User: The target is a DUF3912 family protein from Bacillaceae.

Target sequence: MEFDIVGKKAYLKYGPHSYQLGIIGRNKQGNSTEYSLTIDDVIHIEVELKELVLVDVSFKDFHDWCEKNGYMRY

Starting antibody Fv, heavy chain (HC) and light chain (LC), each numbered sequentially: VH: EVQLVESGGGLVQPGGSLRLSCAASGFSLRDYGIHWVRQAPGKGLEWVGLIDLFWGEIIYDPKFQDRATISADNSKNTAYLQMNSLRAEDTAVYYCARQDGNRLDYWGQGTLVTVSS VL: DIQMTQSPSSLSASVGDRVTITCRASRDIKKLLNWYQQKPGKAPKVLIYYASRLFEGVPSRFSGSGSGTDYTLTISSLQPEDFATYYCLQTLIQPLTFGQGTKVEIK

In silico complex, binder last:
Amino acid sequence: MEFDIVGKKAYLKYGPHSYQLGIIGRNKQGNSTEYSLTIDDVIHIEVELKELVLVDVSFKDFHDWCEKNGYMRY
Amino acid sequence: EVQLVESGGGLVQPGGSLRLSCAASGFSLRDYGIHWVRQAPGKGLEWVGLIDLFWGEIIYDPKFQDRATISADNSKNTAYLQMNSLRAEDTAVYYCARQDGNRLDYWGQGTLVTVSS
Amino acid sequence: DIQMTQSPSSLSASVGDRVTITCRASRDIKKLLNWYQQKPGKAPKVLIYYASRLFEGVPSRFSGSGSGTDYTLTISSLQPEDFATYYCLQTLIQPLTFGQGTKVEIK
């Protein structure tokens, strides 16, 4: 069964929005990043995957998903 | 089975240094975050910092940043905490713990560092 | 930094008692709060994560609740093995910060 991070709860590790929990969304073509966090249904923040901590997804599952989708490990 | 084992504690004179090890088994260090947490005798828990090998990130509580270095060796599945300029108040049991999601789910047994003259 | 304040610092209770421990954050932590149990000479063990979710293998007499700044750990019927020190931990903002701990002792 294919796993996707879109719709999962997450927060950011750092930056001006590091204190806020949101839902992961996929950005439209033309945005500076592919993914976003939506906070309180009204604040949409463009994010990079390395900034995210998913609440309900193990780090291994998230990292496996990242690798399958072409994101490089350190 | 998931296991973390700390080692490298002992008696150190003030101003000295120690390097603590956190050997992981049952999981790959690259798939999880590793945190260092300490506890002075009879006191509460205090977060020192973390390493995330997947993204290559190392983060410290600012109060330790000038004298602590967290690192890891992937080939040995082992994380490290180097502490320098040790003082009496650094006497504590030092734990490493695995981060999965938003929780520290497995902890090692700890290694005691005693700083005294 | 987020300050975490636990209440009470200690309590005495009997087997079978309902025990409530509270943790207050200096700001909204969005339910990113965990509870840990620590017995003397042992490492902490996670009981509750995301404020109310029971970690695998933890007895159902443990429960967590709260939102915003105020969080509670409840033990519905205290057992002999539950005499320990309990810590909350906020995981929203680095540095991660623990409450000062609550020691639960035999009355």

All structures and outcomes here are computed predictions that no experiment has verified.

Does HC Y32D with LC R27D improve binding, or is it a liability?

Advisor: It's a predicted liability. In the starting design, our baseline, HC Y32 rests against target K60 and LC R27 against target Y19. Short aspartates probably cover those side chains poorly, though the variant cannot be placed reliably enough to tell.

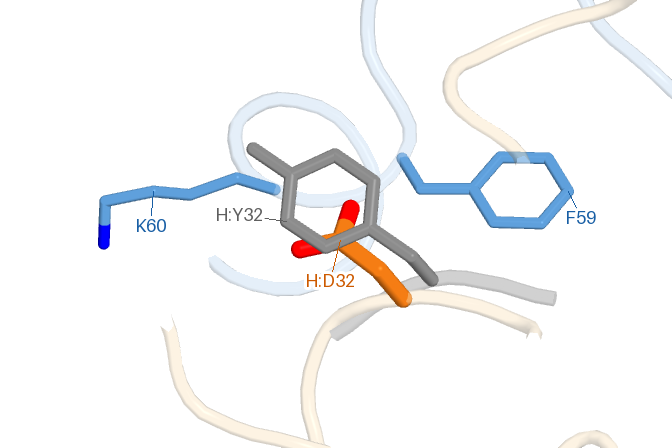
HC Y32D beside target F59 and K60, with the old side chain gray, the new one orange and target residues blue. Here and below, any dashes link polar atoms that lie close in one sampled model; only those that persist from model to model count as bonds in the text.

User: Is it correct to say that the HC D31G, HC Y32F and LC I93N variant outperforms the baseline?

Advisor: Incorrect; it is predicted to underperform. HC D31 forms a salt bridge with target K60, which HC Y32 also touches, and LC I93 lies against target Y19. The replacements remove a charge, a hydroxyl and a nonpolar side chain together, and the uncertain structure cannot show which matters.

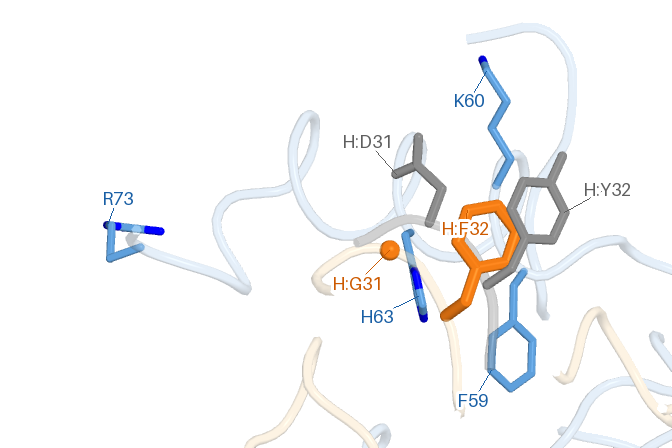
HC D31G and Y32F near target F59, K60 and H63.

User: Comment on whether HC G56T with LC L32F favours or disfavours binding.

Advisor: It disfavours binding in the model, and no dependable pose emerges. HC G56 has no steady target contact, while LC L32 meets target Y11. Phenylalanine might crowd that tyrosine, or threonine might strain a loop suited to glycine.

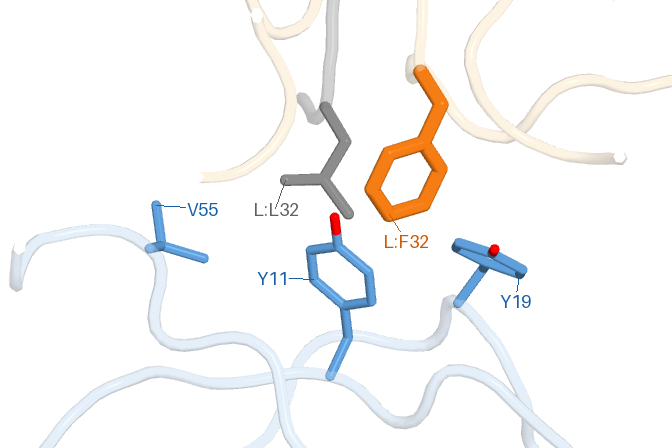
LC L32F among target Y11, Y19 and V55.

User: Do HC F54E and LC R27F help or hurt?

Advisor: They are predicted to hurt. HC F54 sits against target H63, C66, E67 and R73. Glutamate gives up that ring and could bring negative charge near E67. The binder's placement becomes unclear, however, and changing LC R27 beside target Y19 may contribute.

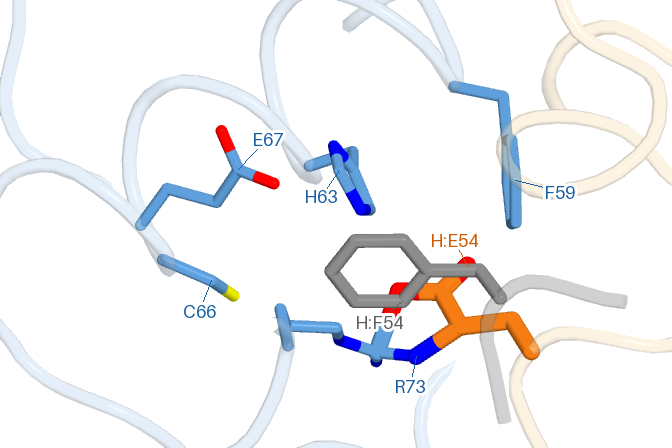
HC F54E near target H63, C66, E67 and R73.

User: Does the HC D31N and F54L variant beat the baseline?

Advisor: No, its computed binding is weaker, with no trustworthy structure. Asparagine cannot keep HC D31's salt bridge to target K60, and leucine offers target H63 and C66 less flat surface than phenylalanine. Either could be responsible.

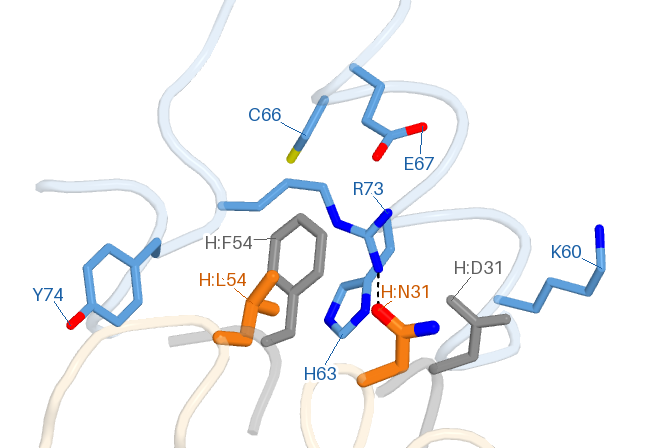
HC F54L and D31N near target K60, H63, C66 and E67.

User: How does HC F54W with LC I93A affect binding?

Advisor: It favours predicted binding, and both replacements enter the baseline. HC W54 keeps target H63, C66 and E67, exchanges R73 for M72, and adds a backbone-to-backbone hydrogen bond with Y74. LC A93 still touches target Y19, now joined by LC I2. The larger ring plausibly covers the target helix better, although this pair doesn't isolate its effect.

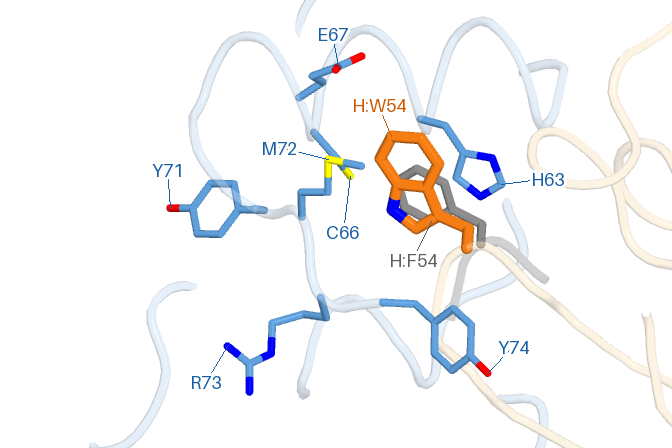
HC F54W with target H63, C66, E67, M72 and Y74.

User: Is HC D31E with W55E an improvement or a liability?

Advisor: It's a major liability in the prediction, leaving the binding mode unresolved. HC W55 lies against target L49, K50 and C66, a largely nonpolar surface that glutamate probably suits poorly. Lengthening HC D31 might also disturb its contacts with target K60 and H63.

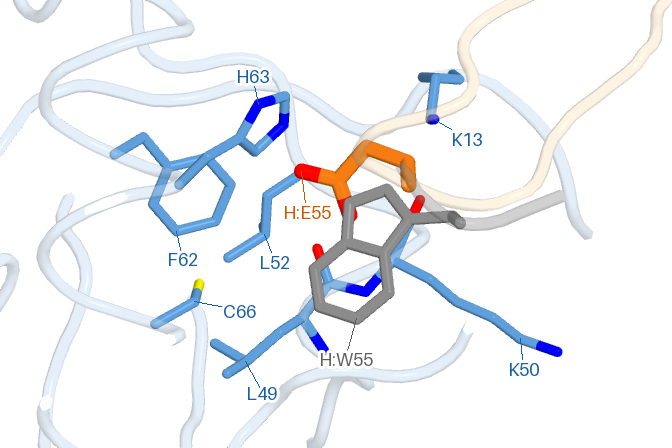
HC W55E, laid onto the earlier design's pose, near target L49, K50 and C66.

User: Would the HC R30K and LC Y50R variant outperform the baseline?

Advisor: No, it is expected to fall far short. HC R30 only grazes target H63 and Y74, whereas LC Y50 leans on target K9 and V55. Arginine there would trade a ring for positive charge near a lysine, a plausible problem that the unreliable pose cannot confirm.

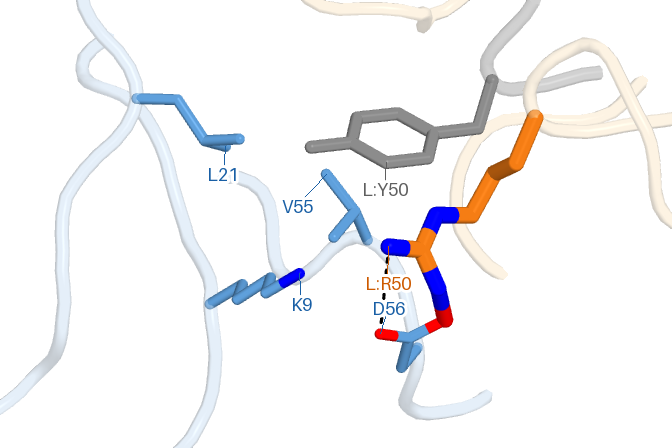
LC Y50R near target K9, V55 and D56.

User: Comment on the effect of HC W54D alone.

Advisor: It strongly disfavours modelled binding, and the complex loses any well-defined arrangement. Tryptophan covers target H63, C66, E67 and M72, while aspartate is small and shares E67's charge. This single replacement shows that the position matters, and suggests it needs a broad, uncharged side chain.

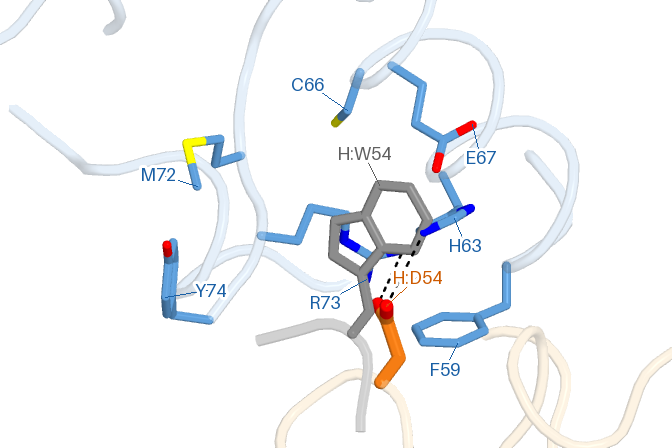
HC W54D near target H63, C66, E67 and M72.

User: Does HC G56P improve binding, or is it a liability?

Advisor: It's a predicted liability. Proline makes fuller contact with target Y74, which glycine only brushes, and HC W55 gains target F62, while LC I2 loses target Y19. These contacts don't clearly explain the decline; the loop may need glycine's backbone freedom.

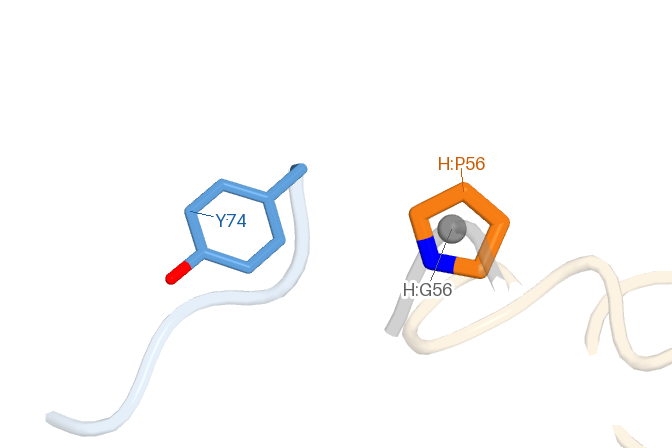
HC G56P beside target Y74.

User: Is it correct that the HC G101M variant outperforms the baseline?

Advisor: Correct; it does in the model, and becomes the baseline. Glycine barely reaches the target here, while methionine lies along target V55, D56, V57 and S58. Its flexible, nonpolar side chain probably fills space that was empty.

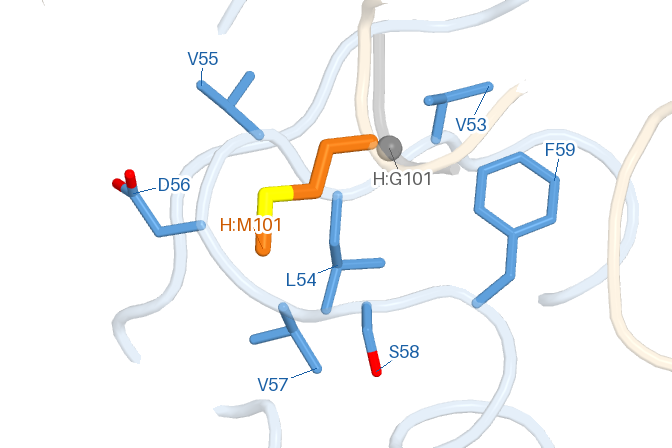
HC G101M along target V55, D56, V57 and S58.

User: Do HC D31L, HC G33K and LC L32I together favour or disfavour binding?

Advisor: They favour it, as computed, and all are carried forward. HC L31 leaves target K60 but keeps the backbone hydrogen bond to H63 and now nestles against that residue. HC K33 presses on target F59, which glycine hardly touched, and LC I32 retains target Y11. Elsewhere, HC W55 swaps target C66 for F62, and LC L92 gains contact and a backbone hydrogen bond with Y11. Better packing may outweigh the lost salt bridge between HC D52 and target K13, but no one replacement can take the credit.

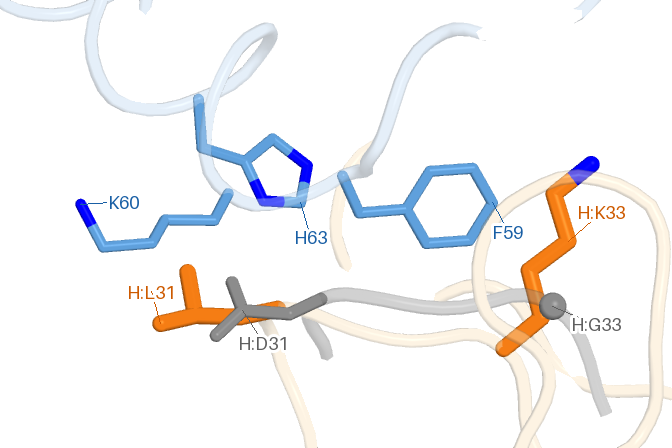
HC D31L and G33K near target F59, K60 and H63.

User: Is HC L31S with W54F a help or a liability?

Advisor: It's a large predicted liability. HC S31 keeps the backbone hydrogen bond to target H63 but rests against K60 instead. HC F54 still meets target H63 and C66 and adds E67, while HC Y32 moves from target F59 to K60 and HC K33 approaches the like-charged target K13. Two smaller side chains may leave the helix less snugly covered.

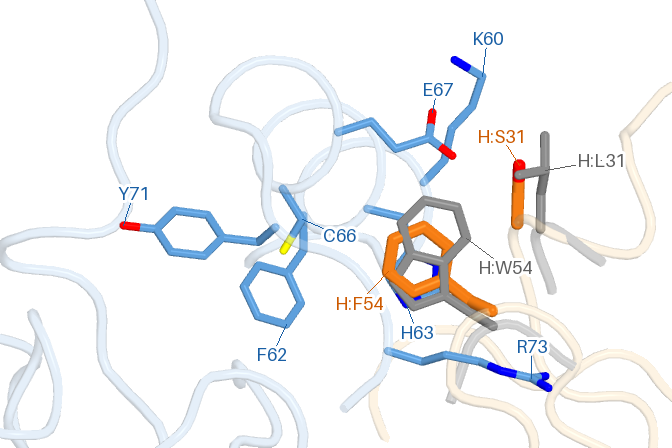
HC W54F and L31S around target K60, H63, C66 and E67.

User: Does the LC L92F and A93K variant surpass the baseline?

Advisor: Yes, it is predicted to, and it becomes the new baseline. LC F92 keeps leucine's contacts with target Y11 and Y19, including the backbone hydrogen bond to Y11, and LC K93 touches Y19 as alanine did. HC N102 gains hydrogen bonds to the backbone of target L54 and D56. A ring and a long lysine stem may fit the tyrosines better, though their shares are unknown.

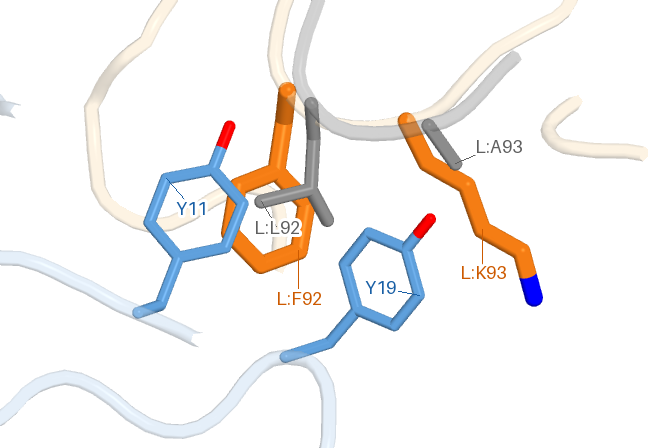
LC L92F and A93K beside target Y11 and Y19.

User: Comment on HC E57R combined with LC T91I and F92W.

Advisor: The combination strongly disfavours computed binding. HC R57 trades glutamate's salt bridge with target K13 for a hydrogen bond to the backbone of K50. LC I91, like threonine, only skims target Y11. LC W92 keeps both tyrosines and reaches target L21, but LC I32 loses Y11 and HC N102 loses its bond to target L54. Charge reversal and crowding are both plausible causes.

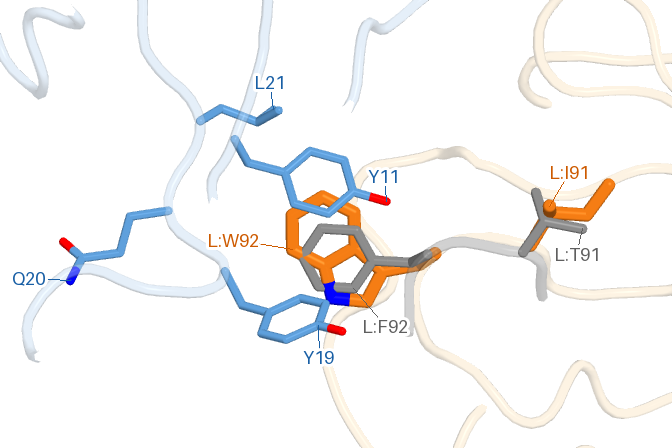
LC F92W and T91I near target Y11, Y19 and L21.

User: Does HC Y32G with D100E improve binding or weaken it?

Advisor: It is expected to weaken it. HC E100 preserves aspartate's contact with target S58 and hydrogen bond to the backbone of F59. HC G32 scarcely touches F59, which tyrosine covered, and HC N102 loses its bond to target L54. The missing ring is the more visible explanation, though the longer acid may contribute.

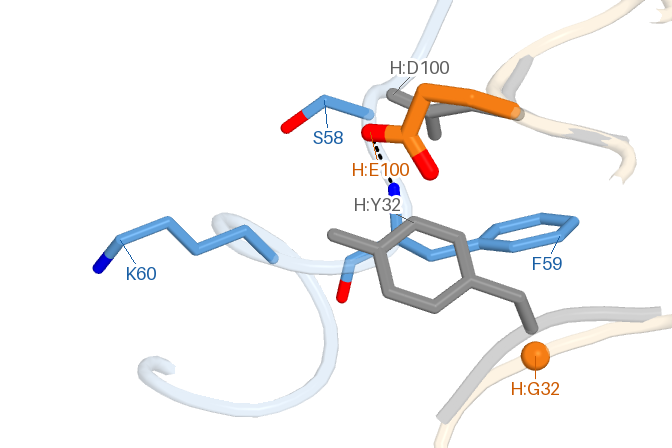
HC D100E and Y32G near target S58, F59 and K60.

User: Is it correct that HC D100T alone outperforms the baseline?

Advisor: Incorrect; it underperforms badly in the prediction, and its position on the target is uncertain. Both aspartate and glutamate can sit against target S58 and bond to the backbone of F59. Branched, neutral threonine probably cannot stand in for their carboxylate.

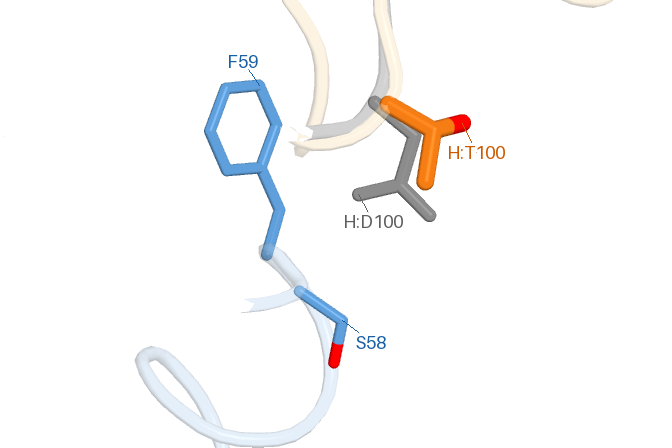
HC D100T, laid onto the earlier design's pose, beside target S58 and F59.

User: Does HC E57Y with LC F92K favour or disfavour binding?

Advisor: It greatly disfavours predicted binding, and the binder shifts. HC Y57 makes no steady contact, forfeiting the salt bridge to target K13. LC K92 keeps target Y19 but loses Y11, hydrogen bond included, and HC W55 comes off target L49 and F62. A new salt bridge between HC R30 and target E67 apparently cannot compensate.

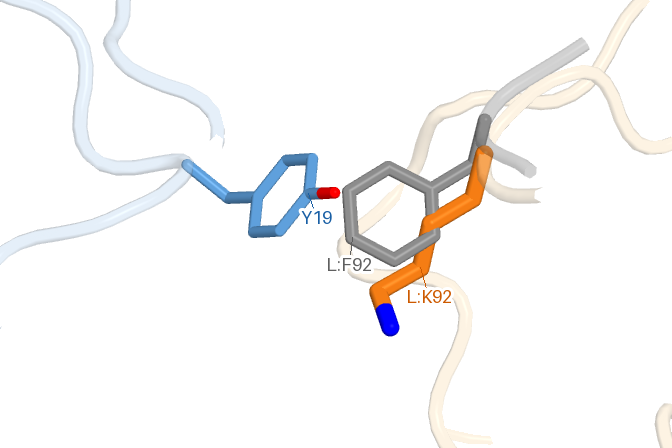
LC F92K near target Y19, with the old binder laid onto the new pose.

User: Which design is best overall, and what does this target want?

Advisor: The best carries HC D31L, G33K, F54W and G101M with LC L32I, L92F and I93K. It is predicted to bind far better than the start, with a confidently modelled interface.

Its sequence is: VH: EVQLVESGGGLVQPGGSLRLSCAASGFSLRLYKIHWVRQAPGKGLEWVGLIDLWWGEIIYDPKFQDRATISADNSKNTAYLQMNSLRAEDTAVYYCARQDMNRLDYWGQGTLVTVSS VL: DIQMTQSPSSLSASVGDRVTITCRASRDIKKILNWYQQKPGKAPKVLIYYASRLFEGVPSRFSGSGSGTDYTLTISSLQPEDFATYYCLQTFKQPLTFGQGTKVEIK

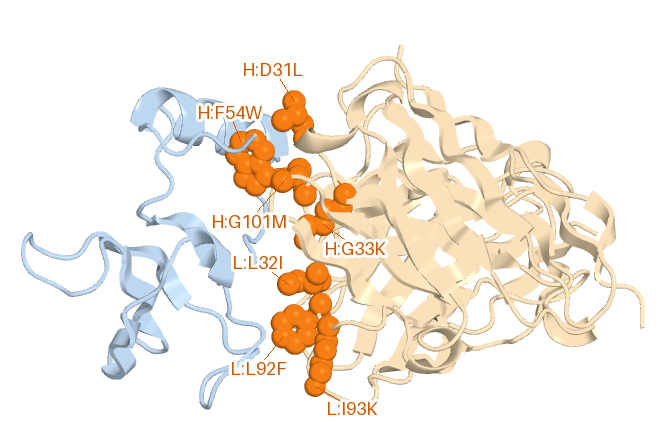
The final complex, with the target pale blue, the binder pale orange and side chains that differ from the start as orange spheres.

The predictions favour broad, largely nonpolar coverage of the target's F59 to C66 stretch and nearby L49. Tryptophans at HC 54 and 55 supply much of it, with HC L31 against target H63 and HC Y32 and K33 against target F59. HC 101 benefits from methionine along target V57 and S58. Target Y11 and Y19 suit aromatic or aliphatic partners, here LC I32, F92 and the stem of K93, while LC Y50 covers target V55.

The favoured polar anchors are HC D100 and N102 bonding to the target backbone, HC E57 pairing with target K13, and LC R53 pairing with target D56.

The clearest things to avoid are aspartate at HC 54, proline at HC 56 and threonine at HC 100, each unfavourable alone. Charged replacements for the rings at HC 32, HC 55, LC 50 and LC 92, or loss of HC E57, also look risky, though that evidence comes only from combined replacements.